Mutants of a minibinder against an MIP18 family-like protein

The target is an MIP18 family-like domain-containing protein from Neoptera.

Target sequence: MFGSGNQEQDEGDGKQKLKDVDPPKDSEEIKDMIYDLLRNIKDPEKPNTLEELGVIYEDGIFIKAPTGGGVNVIRVEFNPTVPHCSLATLIGLCIRVKLQRDMPFPIKLNIFIKEGAHTTEHEINKQINDKERIAAAMENPNLREIVETCIKDED

Starting binder sequence: SKERNRRVKAEVLGYIAEARNDPEMKAKTIVKMYQRAMEILRYLVKYDNDKDLMAVVEEALSLLRKKLEAFFDRVFNGEPDNR

Predicted complex (target, then binder):
């Protein structure tokens, strides 16, 4: 049974990833969508989701709607659970990859660790917002495997 | 089962020994062991409160996490010097 399209029910020969969906006009709906995408990401250090650990929370998601036909600007603040946050960059990377994959419309995304006293947070914030470094890092198959395990939806 | 948990404990003790004694663990091995240990921990927390095994798994994760941190630092620093 090899009916045409059975193997590839992709409408746009693979280059389109649902980017044709218009964003909701209500920023609260966009916030809810983002939260639902992020809440079940697995923490890389603990046997819990980011929601269960309080790493991701609704009040950490901010939406700025475009005024002249641009894209929504999204800011995600997260609160890692350990003082040294040795894998905090990985959490930020998981957030970025999850939203890049699953948001149905284009966005501009900025990700930040909740403000603290350590200068390490500034370096981590630079890393997780540097798209070129992230793209280069994701070429590493070992890093990709960890990110995929954390962001994979479970049935 | 107690027999499954004994085998899993032996497996994870092997991870601990390798993490302590092999300063040149490959990233693929570190990631594989780390993910397996995390899988075991998630199962124990949800279904099987074997505290002795959980402590062993958490020790393995602590050692492997240090190696992962070094790996991530090299990858995110963008240095081509990890040949």
């Amino acid at each position: 049974m090899f009916g045409s399209g059975n193997q590839e029910q992709d409408e746009g020969d693979g280059k389109q990833k649902l980017k044709d969906v218009d964003p909701p006009k209500d920023s609260e709906e966009i916030k809810d969508m983002i939260y639902d995408l992020l809440r079940n990401i697995k923490d890389p250090e603990k046997p819990n989701t980011l929601e269960e650990l309080g790493v991701i929370y609704e009040d950490g998601i901010f939406i700025k709607a475009p005024t002249g036909g641009g894209v929504n600007v999204i800011r995600v603040e997260f609160n890692p659970t350990v003082p040294h946050c040795s894998l905090a960059t990985l959490i930020g990377l998981c957030i970025r990859v999850k939203l890049q994959r699953d948001m149905p419309f284009p966005i501009k995304l900025n990700i930040f660790i909740k403000e603290g006293a350590h200068t390490t947070e500034h370096e981590i914030n630079k890393q997780i917002n540097d798209k070129e470094r992230i793209a280069a890092a994701m070429e590493n198959p070992n890093l990709r495997e960890i990110v995929e395990t954390c962001i994979k939806d479970e049935d | 089962s107690k027999e499954r948990n004994r085998r899993v404990k032996a497996e994870v003790l092997g991870y601990i020994a390798e993490a302590r004694n092999d300063p040149e663990m490959k990233a693929k091995t570190i990631v594989k062991m780390y993910q397996r240990a995390m899988e075991i921990l998630r199962y124990l927390v949800k279904y099987d409160n074997d505290k002795d095994l959980m402590a062993v798994v958490e020790e393995a994760l602590s050692l492997l996490r240090k190696k992962l941190e070094a790996f991530f630092d090299r990858v995110f620093n963008g240095e081509p010097d990890n040949r």

All structures here are computer models, and every effect on binding is predicted from them rather than measured.

1. Q35R, in the binder's second helix, is computed to be unfavorable relative to the starting design. Q35 hydrogen bonds to the target's T149 and to the backbone of E145. Arginine keeps the first bond but trades the second for a salt bridge with E145. The charge pair may not repay the lost backbone bond and the cost of ordering a longer side chain, and the starting sequence remains the working design.

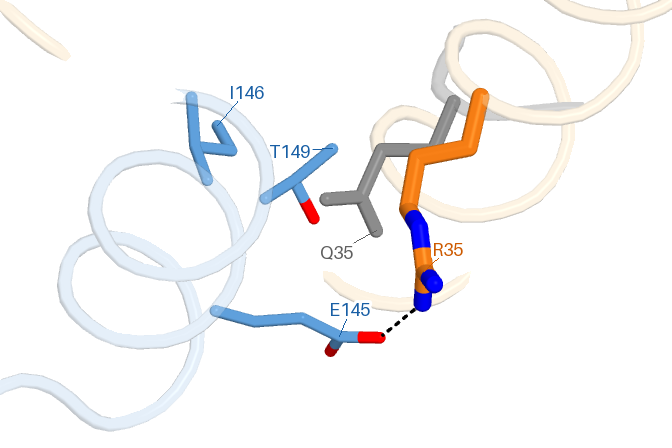
Q35R beside target residues E145, I146 and T149, with the old side chain in gray, the new one in orange and the target's residues in blue. The close-ups each come from a single predicted structure, whose polar contacts are dashed; only those that persist from model to model count as bonds in the text.

2. V31I, a turn earlier in the same helix, is also predicted to be unfavorable. Either side chain rests against the target's N142 and I146, but in the mutant the binder's L68 loses target I146 and its E69 loses target S86. The extra carbon may nudge the third helix out of place. Valine is kept.

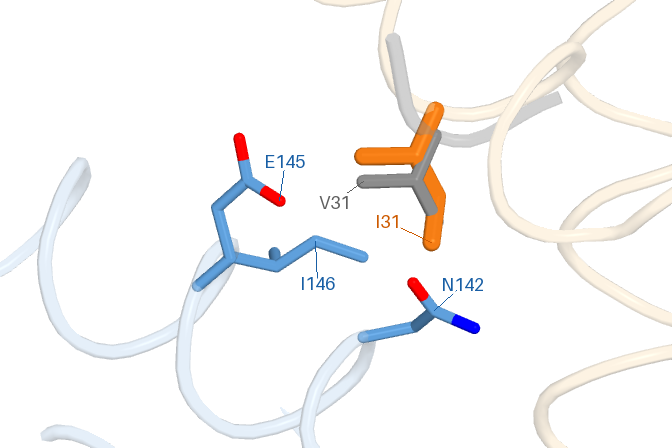
V31I with target residues N142, E145 and I146.

3. The prediction for K32E, also in the second helix, is unfavorable, so lysine stays. Neither residue holds a steady contact with the target, although the binder's L68 again parts from target I146. Repulsion from the target's E145 is conceivable, but the contacts do not establish a cause.

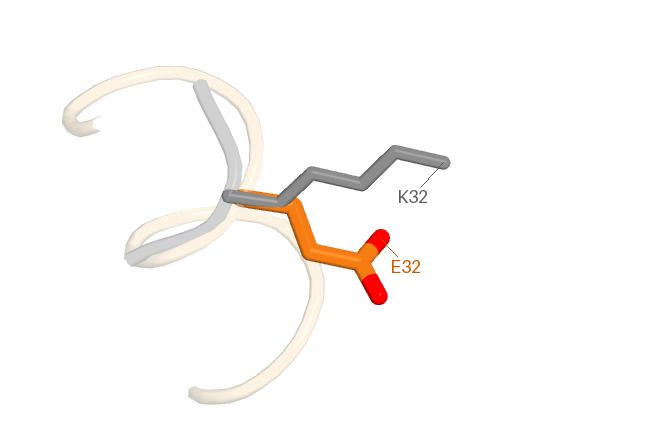
K32E, with no target residue near enough to be drawn.

4. E69R, in the third helix, is computed to be neutral and is not adopted. Both residues lie against the target's S86, and the mutant adds a hydrogen bond from binder N77 to target R133. Tolerance of a charge reversal suggests that this position does not depend on a negative charge.

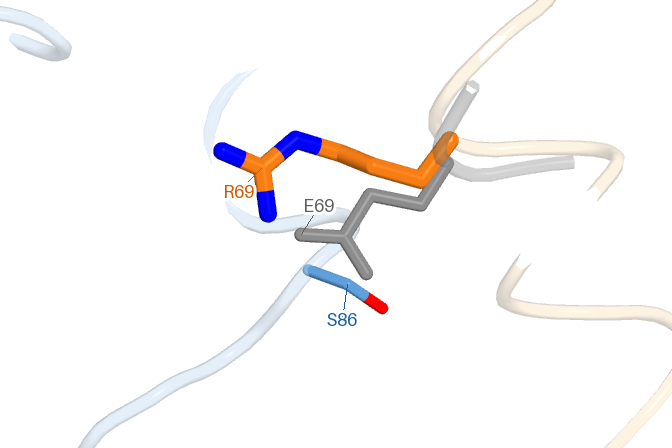
E69R next to target residue S86.

5. Together, L41V in the second helix and F72W in the third are computed to be strongly unfavorable. In the working design, L41 meets the target's P47, and F72 lies against its L90 and L143. The mutant cannot be placed reliably on the target, so its contacts are unknown. Tryptophan may be too bulky for this hydrophobic site, but the pair does not separate the two effects. Neither mutation is kept.

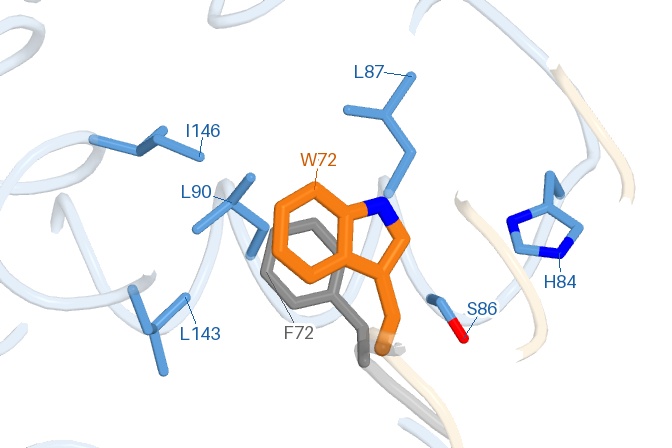
F72W among target residues including S86, L87, L90 and L143.

6. L41V alone is unfavorable in the model and is set aside. Valine still touches P47 in a target loop, but being shorter it probably covers the proline ring less well. Contacts also shift elsewhere, with gains at binder Q35, F76 and D81 and losses at L68 and E69. The milder penalty suggests that F72W added to the harm in the double mutant.

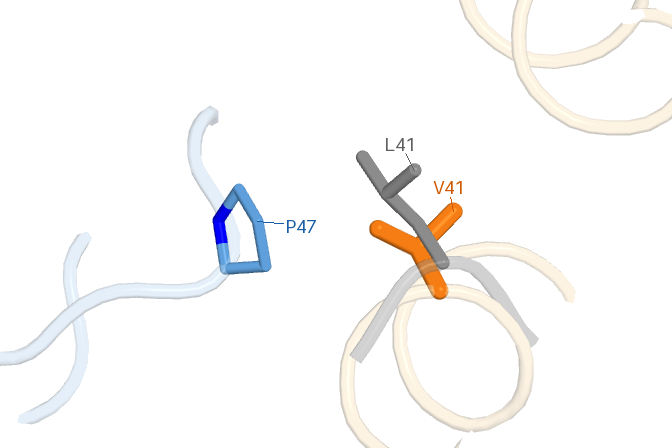
L41V beside target residue P47.

7. Combining E69N and V75E in the third helix gives a strongly unfavorable prediction. N69 hydrogen bonds to the target's S86 where glutamate simply rested against it, while E75 gives up valine's contact with target A137 and hydrogen bonds to N140. The binder's L68 and F71 lose target I146 and N142, respectively. Placing a charge at a nonpolar contact may cost more than the new bonds return, though neither mutation is isolated. Both are dropped.

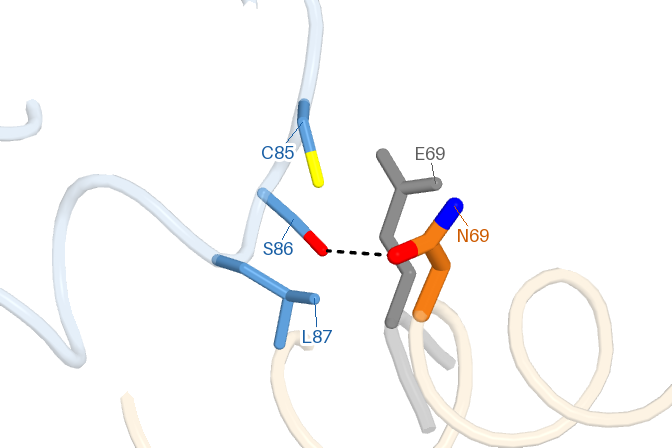
E69N with target residues C85, S86 and L87.

8. A27S in the second helix and R83Q at the binder's C terminus are jointly computed to be favorable. Position 27 only grazes the target's N142 before and after, and Q83 brushes the same residue where arginine had no lasting contact. Binder Q35 gains target I146 and F76 gains S86, as L68 and E69 lose those partners. These small shifts neither clearly explain the gain nor assign it to one mutation. Both enter the working design.

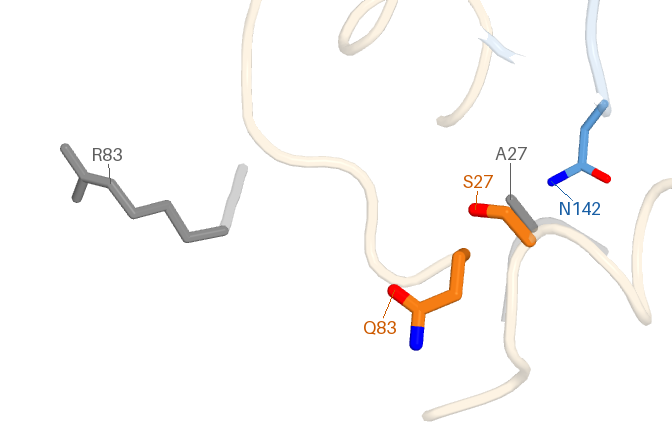
A27S and R83Q near target residue N142.

9. Against this new working design, the loop mutation D81K is predicted to be unfavorable. Aspartate hydrogen bonds to the target's N140, whereas lysine finds no steady partner, and binder V75 also loses N140. A new bond from binder N77 to target Q127 apparently does not compensate. D81 is retained, its short, hydrogen bond accepting side chain plausibly tethering the loop.

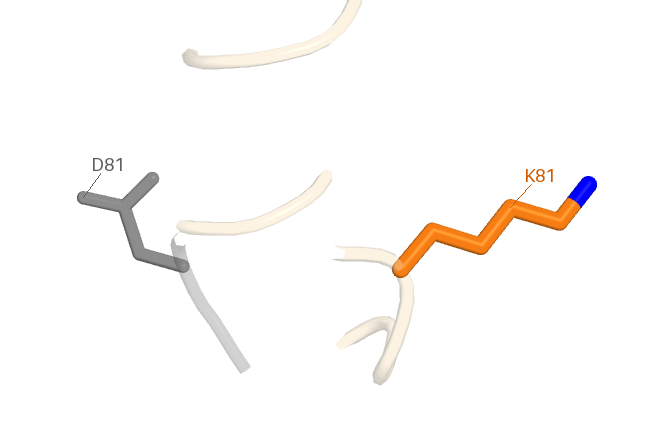
D81K, with the old binder laid onto the new pose and no target residue close enough to draw.

10. The third-helix mutant carrying E69L and F76H is computed to be unfavorable and is not carried forward. L69 preserves the contacts that E69 now makes with the target's H84 and L87. H76 keeps target S86, T89 and the backbone hydrogen bond to R133, but loses phenylalanine's contacts with L93, A137 and L143. A smaller, more polar ring probably suits these hydrophobic residues poorly, although E69L may share responsibility.

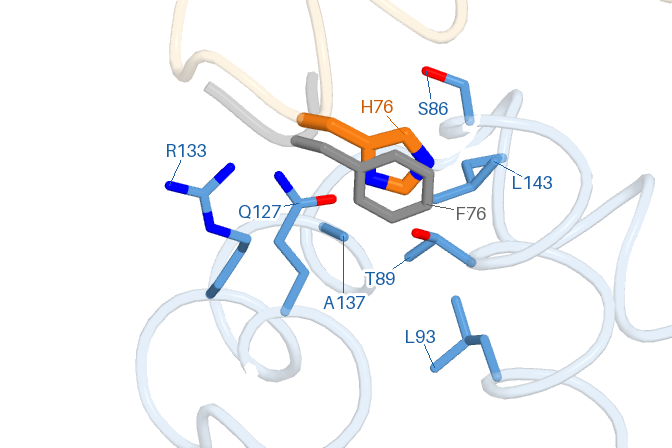
F76H among target residues including T89, L93, R133, A137 and L143.

11. For Y34R in the second helix with F71S in the third, the computed effect is strongly unfavorable. Y34 hydrogen bonds to the backbone of target P44, and F71 lies across target N140, N142 and L143. With both replaced, the model finds no dependable arrangement of the complex. Removing two aromatic rings may loosen separate parts of the interface at once, in unknown proportions. The working design keeps both.

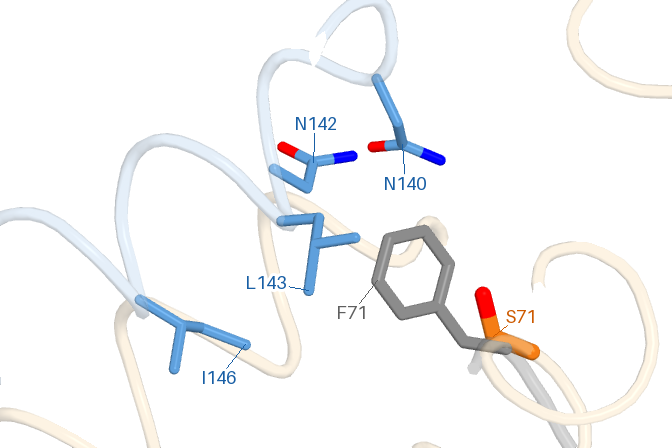
F71S with target residues N140, N142, L143 and I146.

12. R65N, in the third helix, is predicted to be strongly unfavorable as well. Arginine forms a salt bridge with the target's E45 and lies against both E45 and L87. Asparagine, short and uncharged, retains only a touch on E45. Farther away, binder F76 loses its backbone hydrogen bond to target R133, among other shifts. Arginine's reach and charge thus appear to help seat the whole helix, and it stays.

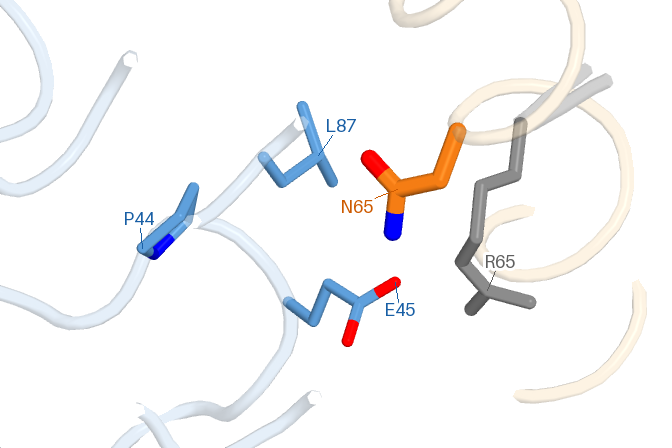
R65N near target residues P44, E45 and L87.

13. Q35L is computed to be favorable. Glutamine's hydrogen bonds to the target's T149 and E145 backbone disappear, and leucine settles against E145, I146 and T149. Taken with Q35R, this suggests that this face of the target helix is better served by compact nonpolar packing than by polar pairing, which must compete with water. L35 joins the working design.

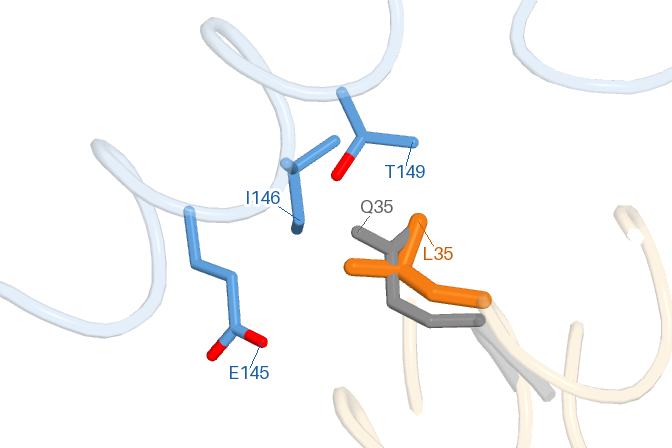
Q35L against target residues E145, I146 and T149.

14. F72L also has a favorable predicted effect and is adopted. Phenylalanine contacts the target's S86, T89, L90 and L143, whereas leucine contacts S86 and L87. Around it, binder D73 gains a hydrogen bond to target H84, E69 regains H84, and F76 gains contact with S86. A smaller hydrophobic residue may let the helix sit closer, which would also fit the apparent penalty for tryptophan.

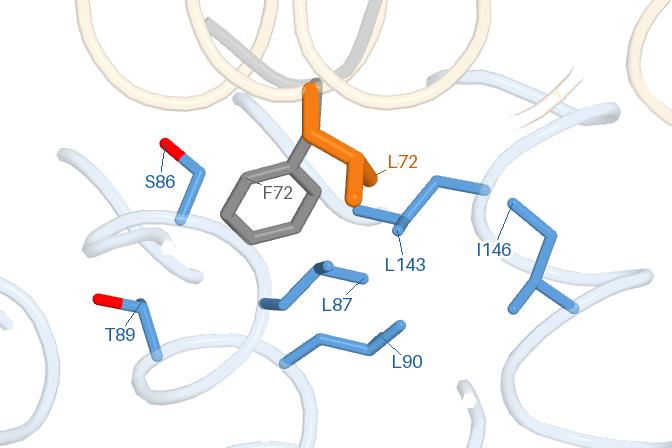
F72L among target residues including S86, L87, L90 and L143.

15. A17K and R20K, both in the first helix, leave the prediction essentially unchanged and are not taken up. Neither position engages the target steadily, before or after. A salt bridge that binder K32 now makes with target E145 is lost without evident net cost.

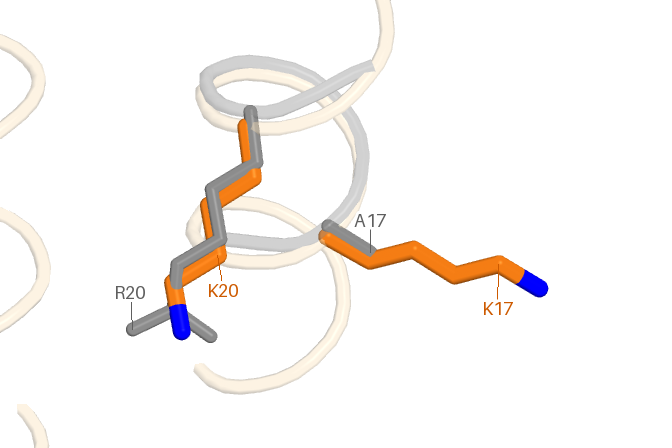
A17K and R20K, with no target residue within drawing distance.

16. Y34H, paired with A70K in the third helix, is computed to be neutral, and the working design stands. Histidine preserves tyrosine's hydrogen bond to the backbone of target P44, and position 70 has no stable target contact in either form. Binder R42 gains a bond to the backbone of target D43 and L72 reaches target L90, while binder E69 comes near the like-charged target E45. These effects may cancel, and another hydrogen bonding ring seems acceptable at position 34.

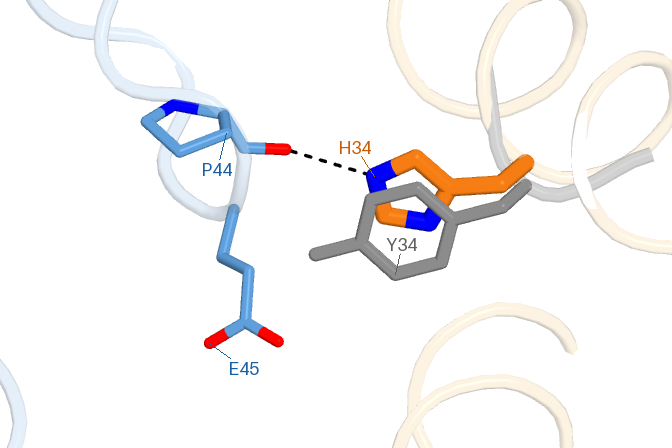
Y34H beside target residues P44 and E45.

17. F71L is computed to be unfavorable and is rejected. Phenylalanine spans the target's N140, N142, L143 and I146, while leucine keeps no steady contact. Neighbors rearrange, with binder L68 reaching target I146, and the salt bridge from binder K32 to target E145 is lost. Unlike position 72, this site seems to need the breadth of an aromatic ring.

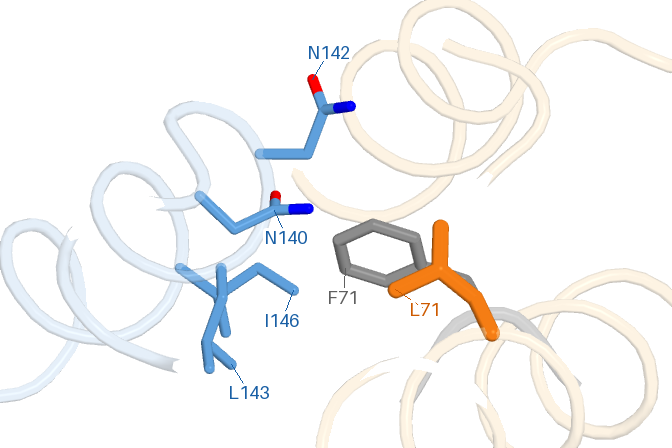
F71L with target residues N140, N142, L143 and I146.

The best design is mutant 14, which carries A27S, Q35L, F72L and R83Q. It is computed to be far more favorable than the start, and its interface is modelled with confidence.

Final binder sequence: SKERNRRVKAEVLGYIAEARNDPEMKSKTIVKMYLRAMEILRYLVKYDNDKDLMAVVEEALSLLRKKLEAFLDRVFNGEPDNQ

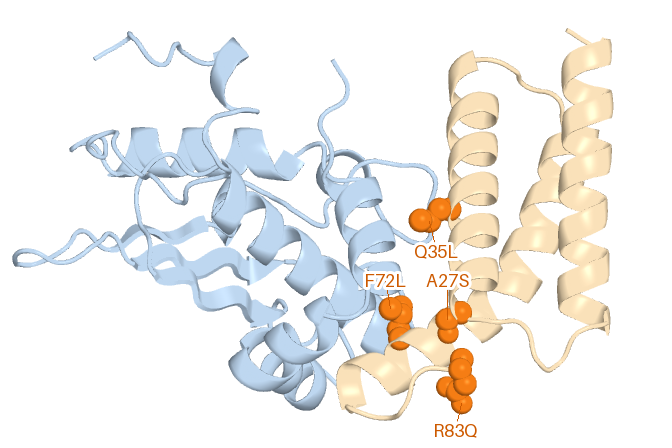
The whole final complex, with the target in pale blue, the binder in pale orange and side chains that differ from the start as orange spheres.

The predictions favor a binder that covers the target's helices with hydrophobic side chains of well-matched size. On the binder's third helix, this means phenylalanine at 71 against target N140, N142, L143 and I146, phenylalanine at 76 against the patch around L90, L93 and A137, leucine at 72 beside S86 and L87, and probably a small nonpolar residue at 75. On the second helix, V31 and L35 flank target I146, while M38, L41, R42 and V45 cover the target loop around P47.

Among polar contacts, the models favor binder R65 paired with target E45 and binder D81 bonded to target N140. The best design also has hydrogen bonds from Y34 to the backbone of target P44 and from D73 to target H84 and S86. Binder positions 17, 20 and 70 appear tolerant, and 69 accepted either charge in the starting context. The predictions disfavor extra bulk at 31 and probably 72, shorter side chains at 41, 65 and 71, arginine at 35, and charge reversal at 32 or 81. Glutamate at 75 and histidine at 76 are also suspect, though each is seen only alongside another mutation.